# Antibody Fv designs against a bacterial response regulatory domain

The target is a bacterial response regulatory domain-containing protein.

Target sequence: MEKALSTGIERILFVDDEMLLVTLGKQMLEPLGYEVTTRTSSIEALELFKAHPNRFDLVMTDMTMPNLPGDELALKIAEIRPGIPVILCTGFSHKITEEKAKEMGINAFLLKPILKGVMAETVRRVLDEKD

Starting Fv, numbered sequentially along each chain: VH: QVQLQQSGPGLVKPSGTLSLTCAVSGASSRRYLYWSWVRQSPGRGLEWIGGIRSDGDTLYSPSLKSRVTMSVDQPKNQFSLHLTSVTAADTAVYYCARRYANSTYWGQGTLVTVSS VL: DIQLTQSPSSLSVSVGDRVTITCRASQAIGLVLAWYQQKPGKAPKLLLYAASRLLSGVPSRFSGSGSGTDFTLTISSLQPEDFATYYCQHQKAKGFFGGGTKVEIK

Here is the predicted structure of the unmutated complex.
């Protein structure tokens, strides 16, 4: 029996300033059952979240984006809705300890290039965590 | 352990309103939660009626959409089903169900008979 | 909206037989399919989720496969306690069920 990927029904806001990457993220997540909304502007993502603070169950964001980087986006989103899970996608970074990431509302990191299996397990784990 | 306890009348008159409540105990407060109602009439399979997310967002089966409403009472950890204008075709065992991660927990079932 | 078609609608089988039940979705649903077992007078019991992942406590003789539109539940060696009706479900917010497959022990 081949290992199956984890699935879900949660609503995900996926933010990356590169159109190809938001398209790939949506294509990876939707066959697993998630409802995916994409934005290529962190500012637009923040405005969407302000307008609909309860629409999403998870935020996935790229770290490096113009105007508002992903870690700052995560902070602003956590101010609006404390406790919302946030996954930060990054190329290679060790600037933030796990403890500091939790204080900033970042629940997990995904290293680029993002592998579908790793993403599926990380998303399921973060959504299943208490608190 | 998570427990779903159903309550409500088992006999409803035609043209009346079927009303059921499902109470949940043992549940964590911070996880994404989705509640649904499913029914099973004699000689038929399982039929999804509708569901409600913890933020109040509702989804209803197209065949029942005009007659069904659902609600959540977050403080009491309860959710309810109302089905109006019932006929004998609505006689069924009604189940509440709660999705938690990839698992689904079921109530014990309530037989509701629509009879004059 | 998704329609799920199960086949066959019923089976008469013997203890020890290999049982295969299929579920076909009207459009691609990825891996988002669950299988349930229901015995008379009882609530459905979840066996598999994500097409092939067994719930804890479900016997290993049960297995699932498929993705996209075509899915299969297999019981490798039927046991007397496996007499039941089996349902597939699109495990989404709109959680539509297949029509069911009644497995009768001959």
């Amino acid at each position: 029996m081949e290992k199956a990927l984890s699935t879900g029904i949660e609503r995900i806001l996926f933010v990356d300033d590169e159109m190809l990457l938001v398209t790939l993220g949506k294509q990876m997540l939707e066959p697993l059952g998630y409802e995916v909304t994409t934005r290529t502007s962190s500012i637009e993502a923040l405005e969407l979240f302000k307008a609909h603070p309860n629409r999403f169950d998870l935020v996935m964001t790229d770290m490096t984006m113009p105007n508002l980087p992903g870690d700052e986006l995560a902070l602003k989103i956590a101010e609006i809705r404390p406790g919302i899970p946030v996954i930060l996608c990054t190329g290679f970074s060790h600037k933030i300890t796990e403890e500091k990431a939790k204080e900033m509302g970042i629940n997990a990191f995904l290293l680029k290039p993002i592998l579908k299996g790793v993403m599926a397990e990380t998303v399921r784990r973060v959504l299943d965590e208490k608190d | 352990q998570v427990q779903l306890q159903q309550s409500g009348p088992g006999l409803v008159k035609p043209s009346g309103t079927l009303s059921l409540t499902c109470a949940v105990s043992g549940a964590s407060s911070r996880r994404y939660l989705y509640w649904s109602w499913v029914r099973q009439s004699p000689g038929r399979g399982l039929e999804w009626i509708g569901g409600i997310r913890s933020d109040g967002d509702t989804l209803y089966s197209p065949s029942l959409k005009s007659r069904v409403t659902m609600s959540v009472d977050q403080p009491k950890n309860q959710f309810s089903l109302h089905l109006t204008s019932v006929t004998a075709a609505d006689t069924a065992v009604y189940y509440c169900a709660r999705r938690y991660a990839n698992s689904t927990y079921w109530g014990q079932g309530t037989l509701v008979t629509v009879s004059s | 909206d998704i329609q799920l078609t199960q086949s066959p609608s019923s089976l008469s089988v013997s203890v020890g037989d290999r049982v295969t039940i299929t579920c076909r979705a009207s459009q691609a649903i990825g891996l988002v399919l669950a299988w349930y077992q229901q015995k008379p007078g009882k609530a459905p019991k979840l066996l598999l989720y994500a097409a092939s992942r067994l719930l804890s406590g479900v016997p290993s003789r049960f297995s699932g496969s498929g993705s996209g539109t075509d899915f299969t539940l297999t019981i490798s060696s039927l046991q007397p306690e496996d007499f039941a009706t089996y349902y597939c479900q699109h495990q989404k917010a709109k959680g539509f069920f297949g029509g069911g497959t009644k497995v009768e022990i001959k």

All structures are computed, and each statement about binding is a prediction drawn from a modeled interface rather than a measurement.

Design 1. VL I29Y/R53T changes I29 in CDR-L1, which grazes target P31, and R53 in CDR-L2, which contacts target A4 and hydrogen-bonds to S6. The predicted effect on binding is neutral, so the starting design remains the incumbent. Y29 finds no steady contact, while T53 retains only A4. Backbone hydrogen bonds to target P31 and G33 also disappear, at little apparent cost.

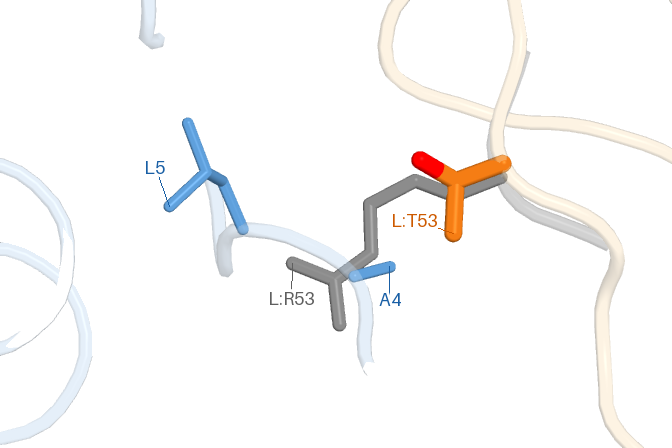
VL R53T near target A4 and L5, with the old binder overlaid on the new pose, the old side chain gray, the new one orange and target residues blue. Each close-up shows one of several predicted models, with close polar atoms joined by dashes; the description keeps to bonds found in a majority of the models.

Design 2. VH Y100W/VL K92R alters both CDR3 loops. Y100 has no steady contact, whereas K92 lies against target I9 and G33 and hydrogen-bonds to the G33 backbone. Against the incumbent, predicted binding is far weaker. The model cannot place the Fv reliably. Both mutations add bulk within the same chemical class, but the contacts do not show which is responsible.

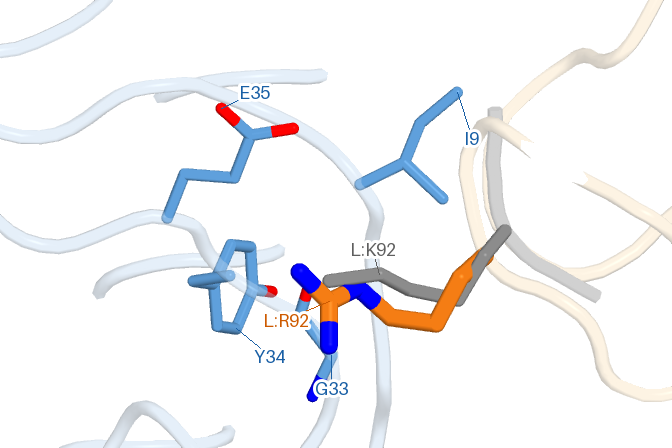
VL K92R near target I9, G33, Y34 and E35.

Design 3. VH R31Y/N102R replaces R31 in CDR-H1, which brushes target L127, E129 and K130, and N102 in CDR-H3, which hydrogen-bonds to the side chain and backbone of target T7. The pair leaves the Fv a far weaker predicted binder. No dependable pose emerges. Arginine may be too long to reproduce the amide's close-range bonds, although R31Y could also contribute.

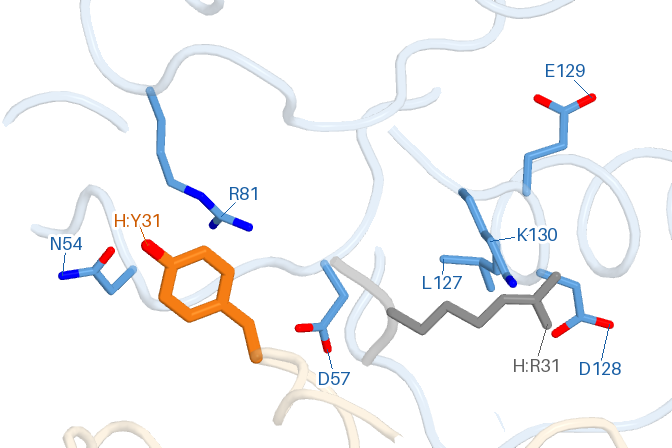
VH R31Y, overlaid on the earlier design's pose, near target N54, D57, R81 and L127 through K130.

Design 4. VL G30Y/V32L enlarges two CDR-L1 residues at the end of a target helix, where G30 skims target P31 and V32 contacts target L32 and G33. The predicted effect is positive, and this design becomes the incumbent. Y30 rests against P31, and the new leucine extends its reach to target T7. VL Q91 gains a hydrogen bond to T7, while VL L31 loses its backbone bond to P31. Fuller nonpolar coverage probably explains the gain, though neither mutation is isolated.

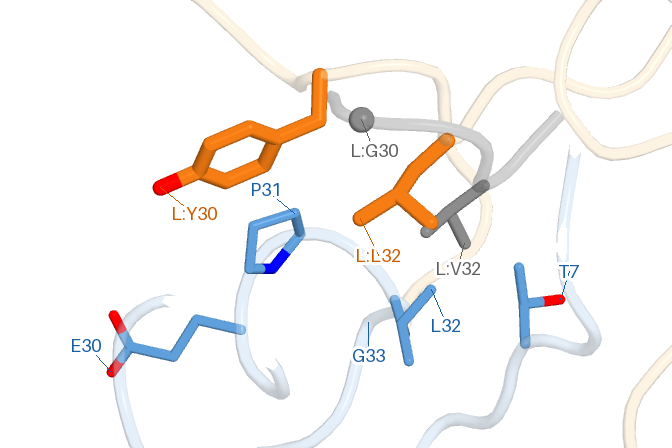
VL G30Y/V32L near target T7 and E30 through G33.

Design 5. VH A101S/VL Y30I changes A101 in CDR-H3, which contacts target R124, and Y30, which contacts target P31. Predicted binding is weaker than the incumbent's. Both replacements keep the same partners, so the contacts offer no clear explanation. A flat aromatic ring may cover proline better than a branched side chain does.

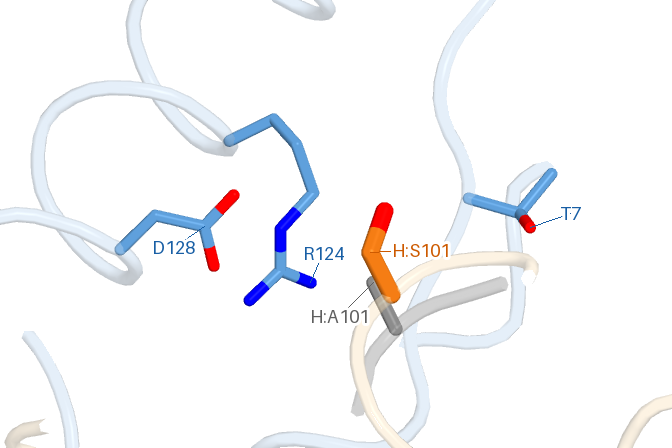
VH A101S near target T7, R124 and D128.

Design 6. VH A101S/VL L31I again changes the alanine beside target R124, now with a CDR-L1 leucine that has no steady contact. The Fv is predicted to be a stronger binder and becomes the incumbent. S101 hydrogen-bonds to R124 and D128 in the target's last helix, while I31 only grazes target L5 and P31. VH R31 and Y32 gain backbone bonds to target E129 and D57, respectively, and VL Q91 loses its bond to T7. The hydroxyl plausibly suits this charged patch, but it makes no such bonds in design 5, so it cannot take sole credit.

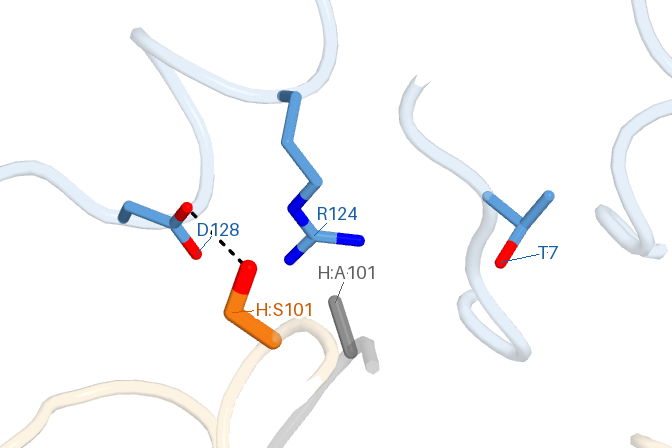
VH A101S near target T7, R124 and D128.

Design 7. VH R31V/VL L32W changes two well-connected residues. R31 now hydrogen-bonds to the backbone of target G83, V126 and E129, contacts P85 and forms a salt bridge with D131. VL L32 touches target T7, P31, L32 and G33. The predicted effect is strongly negative. The pose becomes uncertain, possibly because valine cannot supply arginine's polar bonds or because tryptophan crowds the helix end.

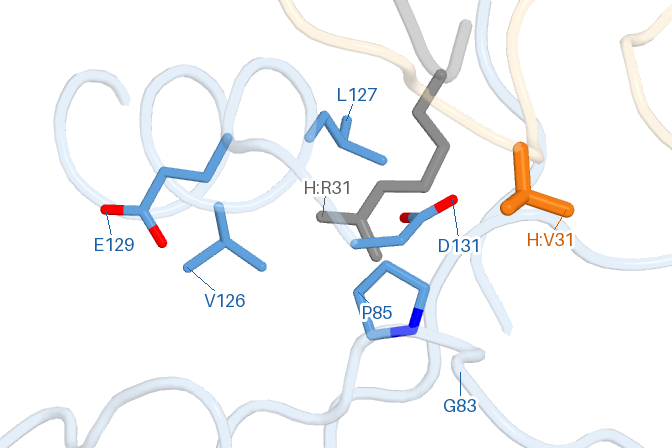
VH R31V near target G83, P85, V126, L127, E129 and D131.

Design 8. VH R31S/N102H replaces the arginine holding the target's C-terminal tail and the asparagine bonded to target T7. Relative to the incumbent, modeled binding is much weaker. S31 has no steady partner, and H102 lies against target R124 instead. VH L33 picks up target I9 and E10, but VH Y34 loses I9 and VH Y32 loses its bond to target D57. Giving up two polar anchors is the likely cost.

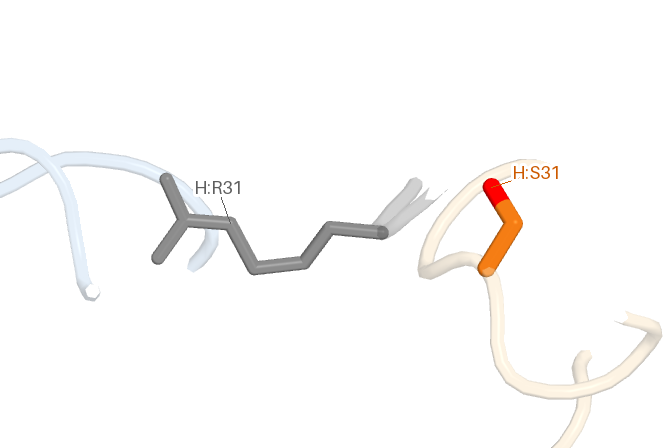
VH R31S, with the old binder overlaid on the new pose and no target residue close enough to draw.

Design 9. VH Y34P/Y100G removes two aromatic rings: Y34 in CDR-H1 contacts target I9, and Y100 now lies against target D128 and hydrogen-bonds to its backbone. The result is a much weaker predicted binder. P34 still touches I9, but G100 has no steady contact. The pose shifts, and VH R31 loses its bonds to target V126 and E129. Proline and glycine may also disturb the loop conformations.

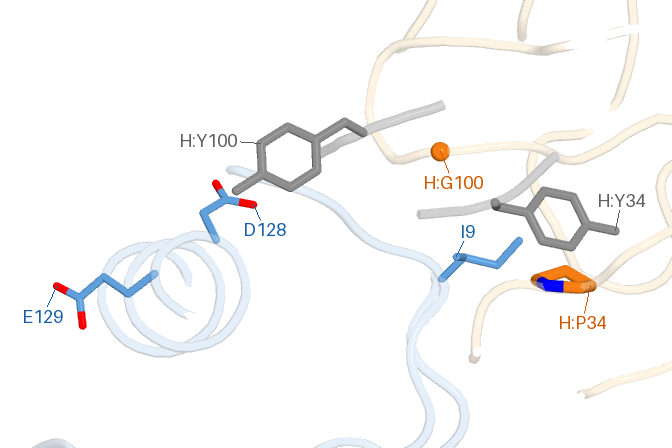
VH Y34P/Y100G near target I9, D128 and E129.

Design 10. VH N102Q/VL L32F lengthens the amide bonded to target T7 and replaces the leucine touching T7 and P31 through G33. The predicted effect on binding is sharply negative. No reliable placement is found. Even one extra methylene may misalign the amide, or the rigid phenyl ring may fit poorly where leucine sits.

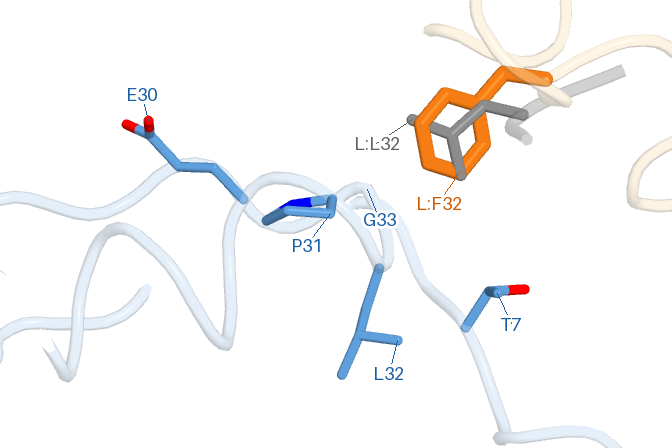
VL L32F near target T7 and E30 through G33.

Design 11. VH R53D/VL A93P changes R53 in CDR-H2, which forms a salt bridge with target E35, hydrogen-bonds to the I9 backbone and lies against the like-charged R11. A93 in CDR-L3 grazes I9. Predicted binding falls far below the incumbent's. The model settles on no trustworthy pose. Aspartate would be short and repelled by E35, while proline could distort CDR-L3.

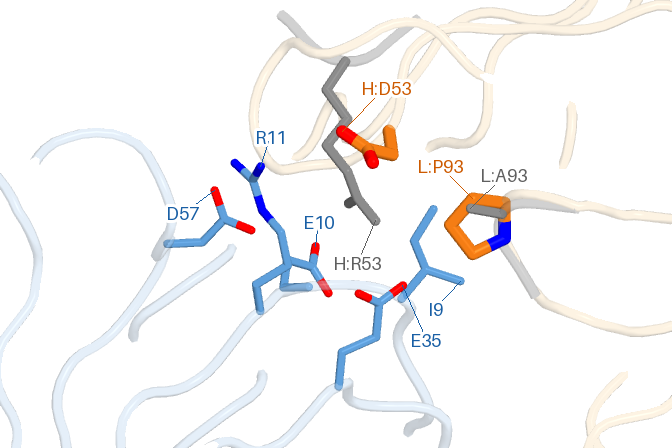
VH R53D/VL A93P, overlaid on the earlier design's pose, near target I9, E10, R11, E35 and D57.

Design 12. VH Y32G/L33V shrinks two CDR-H1 residues. Y32 contacts target D57, P85 and L127 and hydrogen-bonds to the D57 backbone, while L33 has no steady partner. The pair makes the Fv a stronger predicted binder and the new incumbent. G32 only brushes target I9 and E10, and V33 remains unengaged, but VH R30 gains backbone bonds to target L127 and D128. VH Y100 loses its packing and backbone bond at D128, and VH S101 its bond to R124. A smaller, more flexible loop may let R30 reach the helix end.

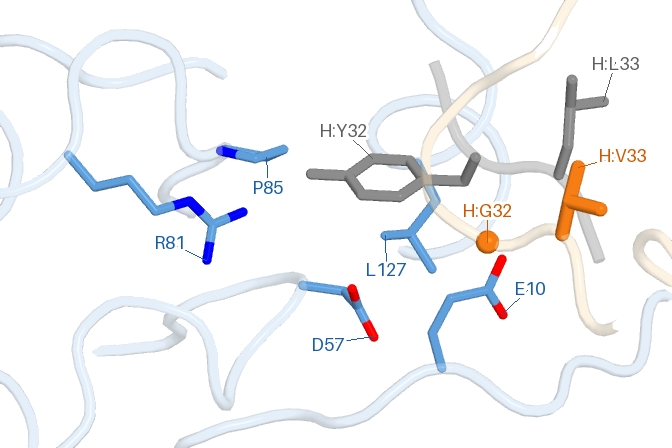
VH Y32G/L33V near target E10, D57, R81, P85 and L127.

Design 13. VL Y30G/K92G strips the side chains from Y30, which covers target E30 and P31, and K92, which hydrogen-bonds to the target G33 backbone. The predicted effect is strongly negative. G30 scarcely reaches P31, and G92 has no steady contact. VH R30 also loses bonds to target L127 and E129, suggesting that VL contacts help position the whole Fv.

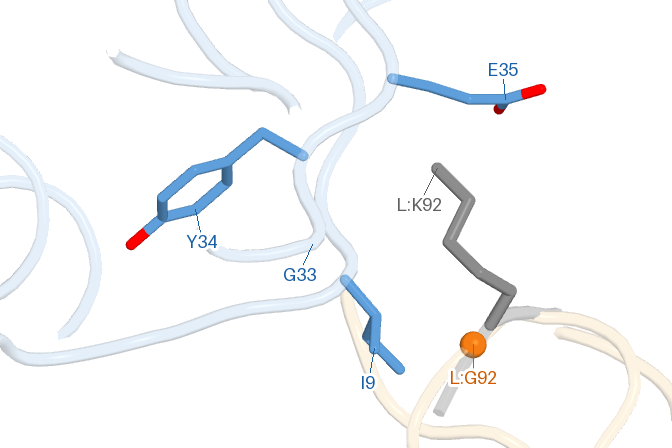
VL K92G near target I9, G33, Y34 and E35.

Design 14. VH D55E/VL L32H changes the CDR-H2 aspartate that pairs with target R11 and the leucine against target P31 through G33. Compared with the incumbent, expected binding is far weaker. The pose is unresolved. Glutamate preserves the charge, so a polar ring at a nonpolar contact is the likelier problem, though this is not tested alone.

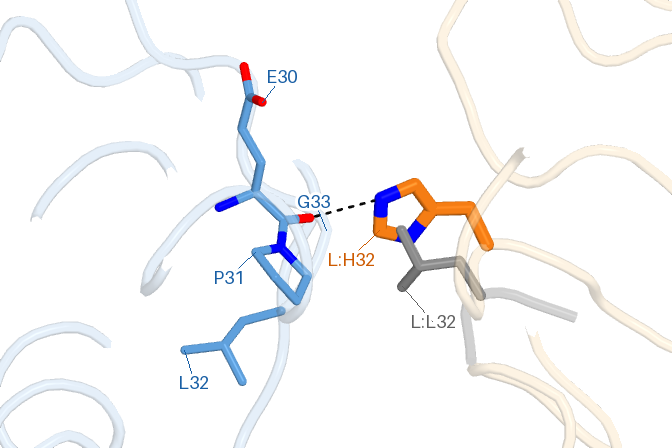
VL L32H near target E30 through G33.

Design 15. VH D55F/VL Y49H replaces the same aspartate, salt-bridged to target R11, and a framework tyrosine that hydrogen-bonds to the target L5 backbone. The Fv is predicted to bind about equally well, and the incumbent stays. F55 lies against target N54 and R81, H49 has no steady contact, and VL R53 takes over the L5 bond. These gains may offset the losses, which include the VH S101 and N102 bonds to the T7 backbone.

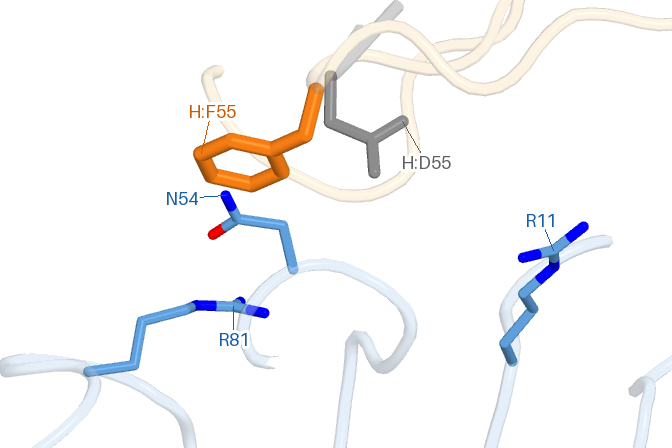
VH D55F near target R11, N54 and R81.

Design 16. VH Y34L/R99L changes Y34, which contacts target I9, and R99 in CDR-H3, which skims target T7, G8 and I9. The predicted effect is markedly negative. L34 keeps the I9 contact, but L99 has no steady partner, and VH S101 and N102 lose their bonds to the T7 backbone. The original residues may support the shape of CDR-H3 as well as touching the target.

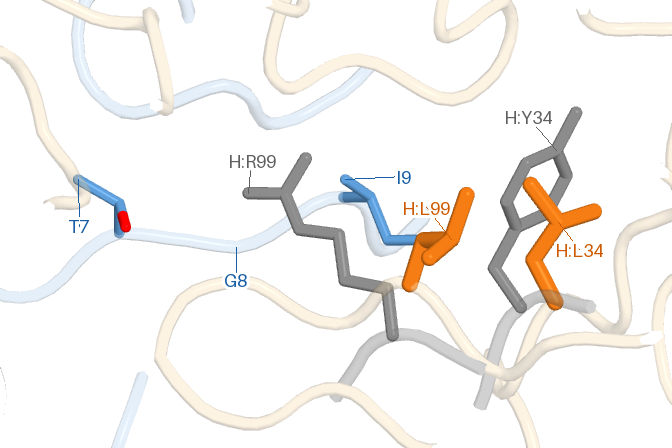
VH Y34L/R99L near target T7, G8 and I9.

The best overall is design 12, carrying VH Y32G/L33V/A101S and VL G30Y/L31I/V32L. Its modeled interface is confident, and its predicted binding is far stronger than that of the starting Fv.

Final sequence: VH: QVQLQQSGPGLVKPSGTLSLTCAVSGASSRRGVYWSWVRQSPGRGLEWIGGIRSDGDTLYSPSLKSRVTMSVDQPKNQFSLHLTSVTAADTAVYYCARRYSNSTYWGQGTLVTVSS VL: DIQLTQSPSSLSVSVGDRVTITCRASQAIYILLAWYQQKPGKAPKLLLYAASRLLSGVPSRFSGSGSGTDFTLTISSLQPEDFATYYCQHQKAKGFFGGGTKVEIK

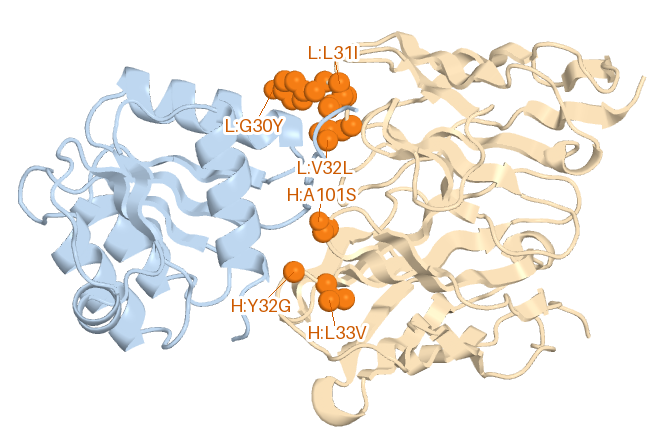
The final complex, with the target pale blue, the binder pale orange and side chains that differ from the start as orange spheres.

The predictions favor long, basic hydrogen-bond donors at VH R30 and R31 for the exposed backbone of target V126 through E129 and the acidic D131, with VH Y100 bonding to R124 and D128. The target's N-terminal loop suits small polar residues, VH S101 and N102, at T7, and a ring, VH Y34, against I9. On the strands, VH R53 complements target E35, and VH D55 and D57 pair with target R11, although the D55 bridge appears replaceable. Target E30 through G33 favors an aromatic at VL 30, leucine at VL 32 and lysine at VL 92.

The predictions disfavor rings at VL 32, larger residues at VH 102, loss of VH R31 or Y34, and charge reversal at VH 53, though each was tested only alongside another mutation. Added bulk is not uniformly useful: the favored design has larger side chains in CDR-L1 but smaller ones at VH 32 and 33.